Biochemist: The target is the bacterial small ribosomal subunit protein bS16: MLMIRLRRGGAKQNPVYRVVVSDSRKDTQADYLDQVGFYNPNVEPPEIRLDLEKVEKWQSQGAGVSETVQSLIRKAQQQP

The starting nanobody is: QLQLQESGPGLVKPSETLSLTCTVSGGYRVTTIYFWGWIRQPPGKGLEWIGHIGFGGSTSYEPSLENRVTISVDTSKNQFSLKLSSVTAADTAVYYCARSFRRRSFDHRGQGTLVTVSS

Structural biologist: Every structure and binding effect we discuss is computed rather than measured.

Biochemist: Numbering sequentially along each chain, the first round is Phe35→Leu in the binder's CDR1. How does it fare?

Structural biologist: It ranks better and becomes the template, the design we build on and compare against. Both side chains pack against the target's Gln77, so that contact apparently needs no aromatic ring. The binder's Thr31 also gains a backbone hydrogen bond to target Gln59, which may contribute.

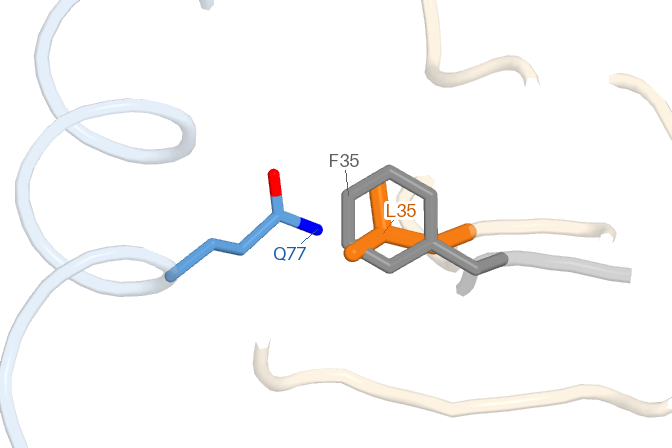
Phe35→Leu beside target Gln77, with the old side chain gray, the new one orange and the target's residues blue. The close-ups each come from a single predicted structure, whose polar contacts are dashed; the description keeps to bonds found in a majority of the models.

Biochemist: What about Phe101→His, in CDR3?

Structural biologist: That is predicted to diminish binding, so Phe101 stays. Phenylalanine lies against the target's Leu52, Ala76 and Gln77, whereas histidine reaches only Leu52. Contacts elsewhere rearrange: binder Arg99 gains a salt bridge to target Glu53, but CDR1 loses its backbone hydrogen bonds to target Gln59. A smaller, more polar ring probably covers this largely nonpolar patch less well.

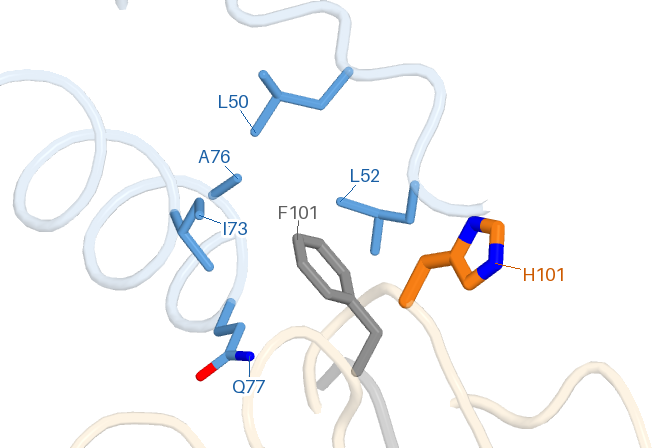
Phe101→His with target Leu50, Leu52, Ile73, Ala76 and Gln77.

Biochemist: And next door, Arg102→Gly?

Structural biologist: It ranks far worse and is dropped. Arginine donates hydrogen bonds to the target backbone at Ala76 and Gln79, where a helix ends. Glycine has no side chain to do that and may also loosen the loop. The variant cannot be placed reliably on the target, however, so its contacts are unknown.

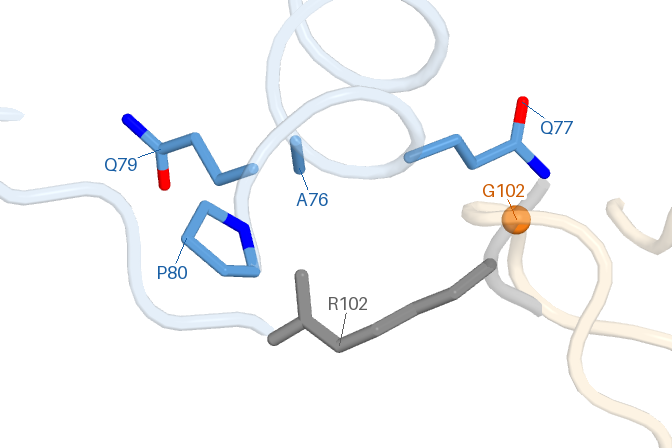
Arg102→Gly laid onto the template's pose, with target Ala76, Gln77, Gln79 and Pro80.

Biochemist: Back in CDR1, what does Thr32→Ile do?

Structural biologist: It is expected to hurt, and the template keeps threonine. Thr32 only grazes the target's Gln59, while isoleucine settles against target Val65. The binder's Phe55 loses its own contact with Val65, and the backbone hydrogen bonds from binder Thr31 and Ile33 to Gln59 disappear. The new hydrophobic contact seems to come at its neighbors' expense.

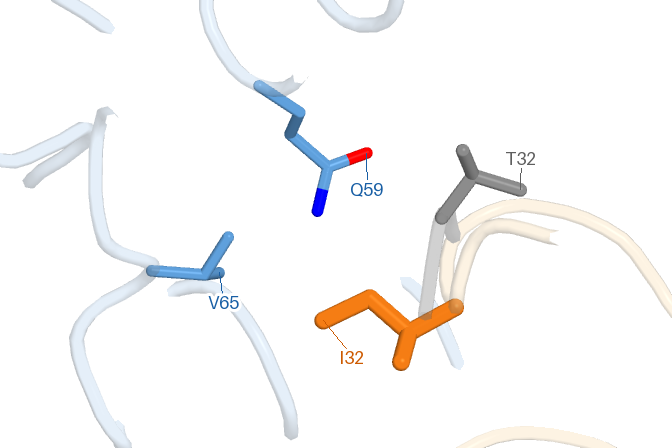
Thr32→Ile with target Gln59 and Val65.

Biochemist: This round combines Tyr34→His in CDR1 with Phe101→Val in CDR3. What happens?

Structural biologist: The pair ranks far worse, and neither is kept. In the template, both aromatic rings rest on the target's Leu52, and Phe101 also covers target Ala76 and Gln77. The variant has no trustworthy modelled position. Lost hydrophobic coverage is a plausible cause, but I cannot divide the blame between the replacements.

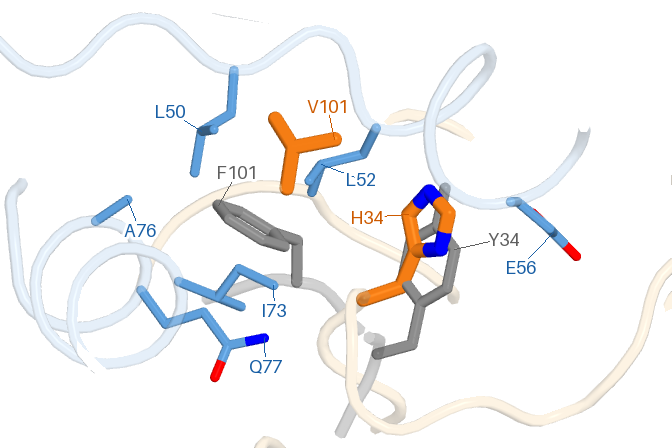
Tyr34→His and Phe101→Val with target Leu50, Leu52, Glu56, Ile73, Ala76 and Gln77.

Biochemist: How does Tyr28→His in CDR1 compare?

Structural biologist: It is predicted to boost binding, and His28 joins the template. Tyrosine simply leans against the target's Glu56, whereas histidine forms a hydrogen bond with it. An imidazole NH is a natural partner for a carboxylate, and the shorter side chain probably puts its donor at a more suitable distance.

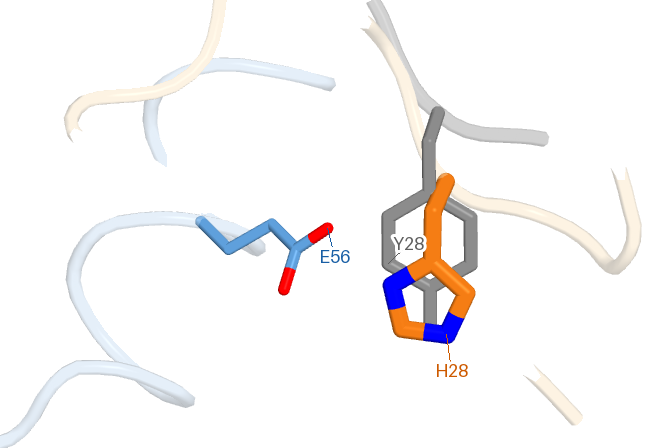
Tyr28→His beside target Glu56.

Biochemist: And Ile33→Thr, in the same loop?

Structural biologist: That is computed to be strongly unfavorable, so Ile33 remains. Isoleucine nestles among the target's Leu52, Val55 and Ile73, with backbone hydrogen bonds to target Gln59 and Gln77. Threonine retains only the Ile73 contact and the bond to Gln77. Although similarly branched, it is smaller and polar, which likely suits this hydrophobic surface between helices poorly.

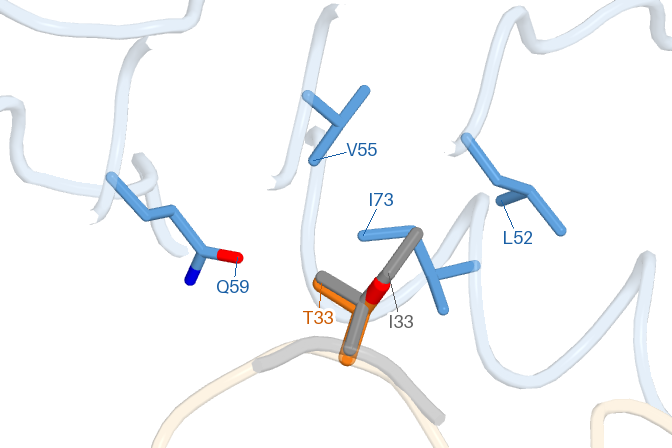
Ile33→Thr with target Leu52, Val55, Gln59 and Ile73.

Biochemist: What comes of pairing Phe55→Ile in CDR2 with Arg102→His in CDR3?

Structural biologist: Together they rank better, and both are carried forward. Ile55 keeps phenylalanine's contacts with the target's Val65 and Gln70 and adds target Ile73. His102 preserves the hydrogen bond to the target backbone at Gln79 but gives up the one at Ala76. The branched aliphatic side chain may fit its patch more closely, though this round alone cannot assign the credit.

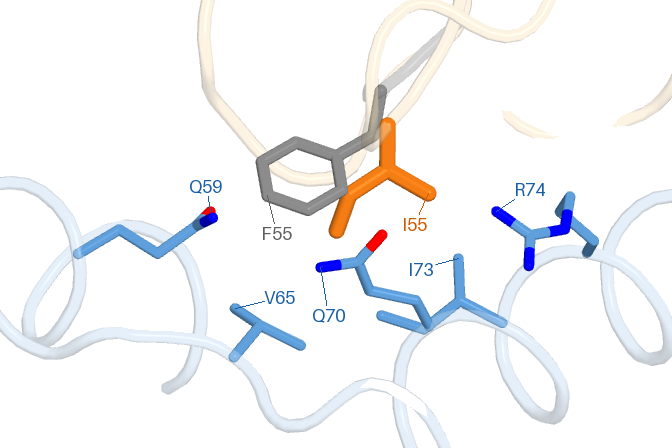
Phe55→Ile with target Gln59, Val65, Gln70, Ile73 and Arg74.

Biochemist: What is the prediction for Thr31→Asn in CDR1?

Structural biologist: It is expected to help, so Asn31 enters the template. Thr31 has a backbone hydrogen bond to the target's Gln59, while asparagine makes only glancing contact with that residue. The contacts do not explain the gain.

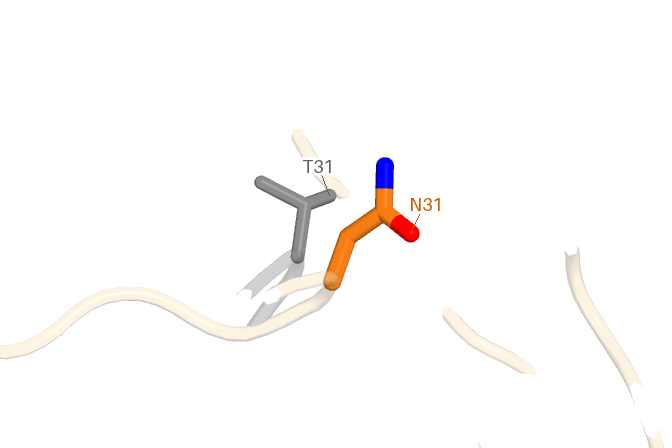
Thr31→Asn, with no target residue close enough to be drawn.

Biochemist: Returning to binder position 35, how does Leu35→Tyr do?

Structural biologist: It is predicted to diminish binding sharply, and leucine stays. Tyrosine still sits against the target's Gln77 and even adds a hydrogen bond to it. However, the binder's Arg103 loses its backbone-to-backbone hydrogen bond with that same residue. Since leucine also outranks phenylalanine, a bulky ring may simply fit less well here.

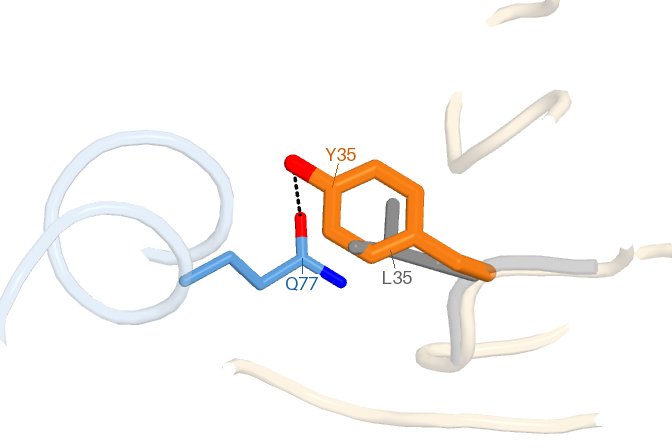
Leu35→Tyr beside target Gln77.

Biochemist: What about Gly56→Ser, in CDR2?

Structural biologist: It ranks worse, so the template is unchanged. Glycine hardly reaches the target's Gln70, and serine forms a hydrogen bond with it, so the contacts offer no reason for the decline. Perhaps the loop prefers a backbone shape that glycine adopts more easily.

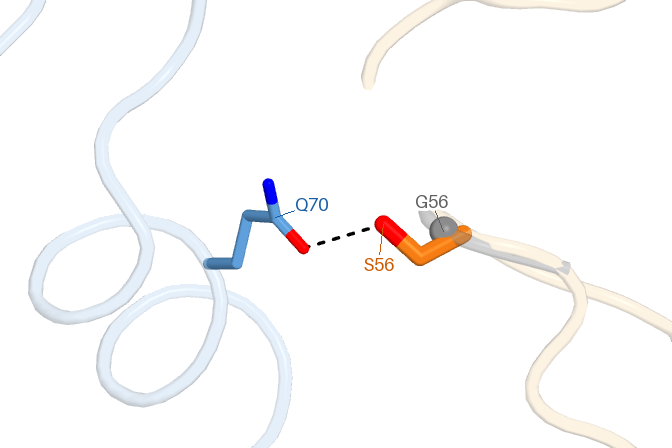
Gly56→Ser beside target Gln70.

Biochemist: How does CDR3 respond to Phe101→Leu?

Structural biologist: The replacement is expected to hurt a great deal and is set aside. Leucine holds on to the target's Leu52 and gains a backbone hydrogen bond to target Gln77, but no longer packs against that residue or neighboring Ala76. The binder's His28, Tyr34 and His102 also lose their respective contacts with target Glu56, Leu52 and Gln79. Hydrophobicity alone seems insufficient: taken with the histidine result, this suggests a need for a broad, nonpolar ring.

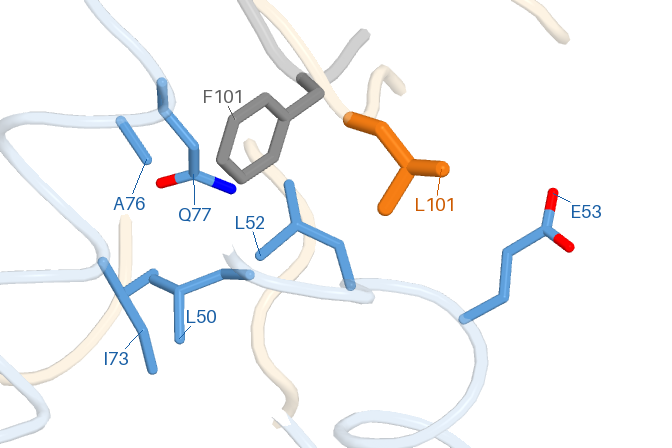
Phe101→Leu with target Leu50, Leu52, Glu53, Ile73, Ala76 and Gln77.

Biochemist: What if His102→Arg restores the earlier residue on its own?

Structural biologist: It ranks about the same, and the template retains histidine. Arginine bonds to the target backbone at Ala76 as well as Gln79, while histidine reaches only Gln79, yet the extra bond brings no predicted advantage. Either donor appears adequate, which suggests that Phe55→Ile drives the gain in the earlier pairing.

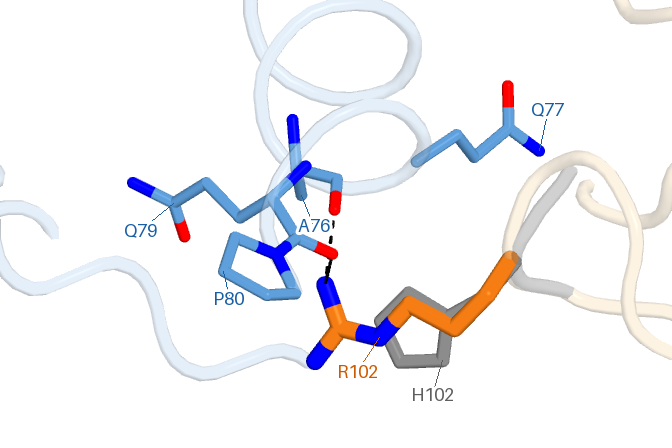
His102→Arg with target Ala76, Gln77, Gln79 and Pro80.

Biochemist: Thr32→Ile comes up again, now on the current template. What is the result?

Structural biologist: Here it ranks far worse and is again left out. Thr32 now rests against the target's Glu56 and Gln59, whereas isoleucine moves over to target Val65 and Gln70. Binder Ile33 picks up packing with Glu56 and Gln59 but loses its backbone bond to Gln59 and its contact with target Ile73, and binder Ile55 comes away from Val65. In both backgrounds, isoleucine appears to compete with CDR2 for the same spot.

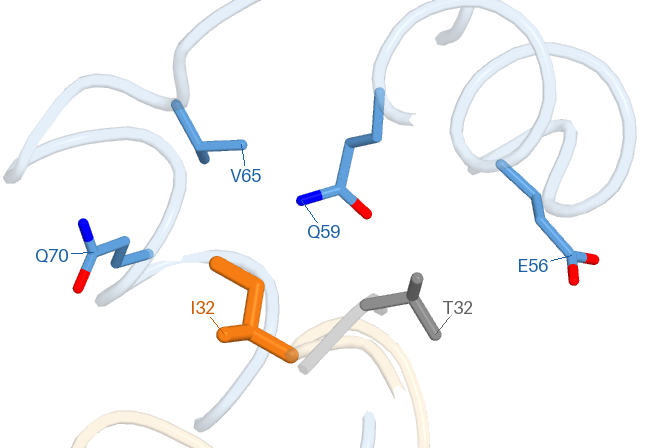
Thr32→Ile with target Glu56, Gln59, Val65 and Gln70.

Biochemist: And Leu35→Tyr together with His102→Arg?

Structural biologist: The combination is computed to be highly unfavorable, so neither is adopted. Tyrosine adds a hydrogen bond to the target's Gln77, and arginine adds one to the backbone of target Ala76. Binder His28 and Phe101 gain contacts too, so the modelled interactions do not account for the drop. The single replacements point to tyrosine, which ranks far worse alone, while arginine is neutral.

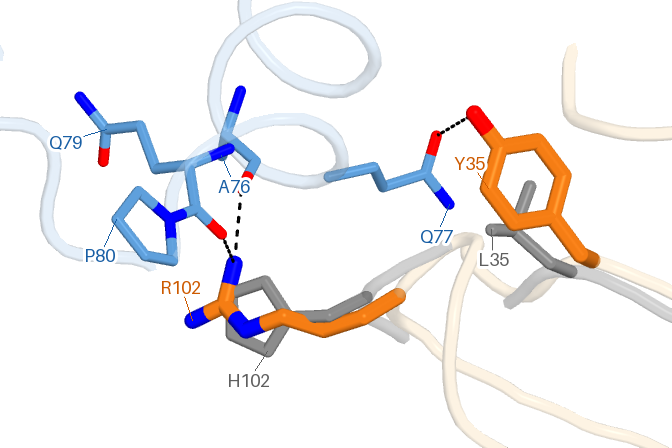
Leu35→Tyr and His102→Arg with target Ala76, Gln77, Gln79 and Pro80.

Biochemist: What does Thr32→Asp do in CDR1?

Structural biologist: It is predicted to diminish binding greatly, and threonine stays. Where threonine packs against the target's Glu56 and Gln59, aspartate merely brushes Gln59, and the binder shifts on the target. Binder His28 loses its hydrogen bond to Glu56, while binder Ile33 and Arg103 part from target Leu52 and Gln78, respectively. Repulsion between aspartate and Glu56 is a reasonable inference. With isoleucine also ranking lower, the position seems to prefer something small, polar and uncharged.

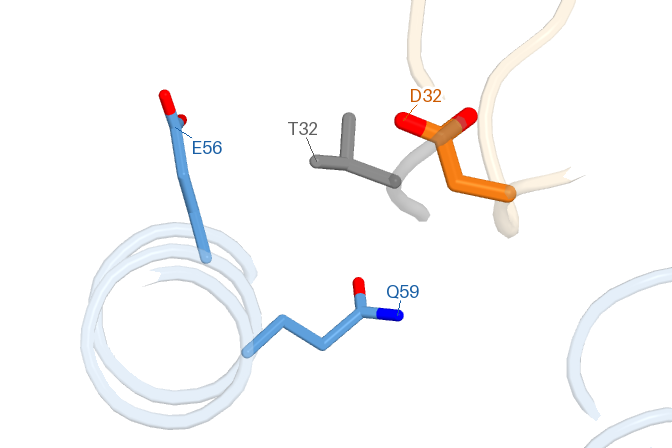
Thr32→Asp with target Glu56 and Gln59.

Biochemist: Which design ranks best overall?

Structural biologist: The template carrying Tyr28→His, Thr31→Asn, Phe35→Leu, Phe55→Ile and Arg102→His. It ranks far better than the starting nanobody, and its interface is predicted with confidence. Its sequence is: QLQLQESGPGLVKPSETLSLTCTVSGGHRVNTIYLWGWIRQPPGKGLEWIGHIGIGGSTSYEPSLENRVTISVDTSKNQFSLKLSSVTAADTAVYYCARSFHRRSFDHRGQGTLVTVSS

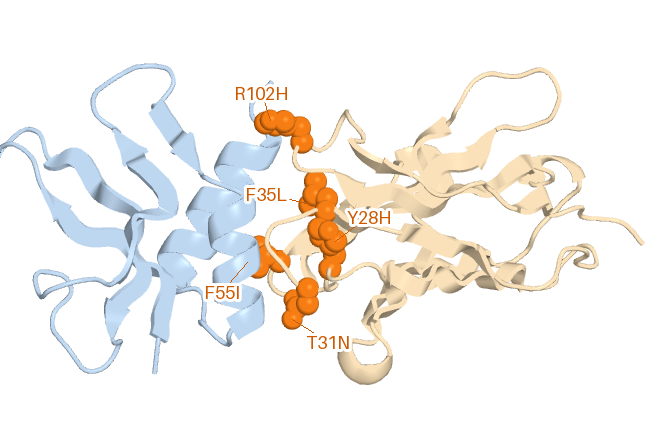
The whole final complex, with the target pale blue, the binder pale orange and the side chains that differ from the start as orange spheres.

Biochemist: So what does this target want from a binder?

Structural biologist: The predictions favor a hydrophobic center laid across the target's helices. Binder position 33 suits a branched nonpolar side chain against target Leu52, Val55 and Ile73, and position 101 suits phenylalanine over target Leu52, Ala76 and Gln77. Binder Tyr34 also covers Leu52, though no variant isolates its role. On the flanks, aliphatic residues are preferred: leucine at binder position 35 and probably isoleucine at 55.

Around that center, they favor well-placed donors, with binder His28 facing target Glu56 and either histidine or arginine at binder position 102 facing the target backbone near Gln79. The best design also has backbone hydrogen bonds from its Ile33 to target Gln59 and Gln77, and from its Arg103 to Gln77. The binder's Thr32 is best retained, and its Asn31 and Gly56 are preferred for reasons the contacts leave open.

In the binder, the predictions argue against shrinking 33 or 101, removing the side chain at 102, putting an aromatic ring at 35, or placing isoleucine or aspartate at 32. They also caution against judging a replacement by added hydrogen bonds, since tyrosine at 35 and serine at 56 each make a new one and still rank lower.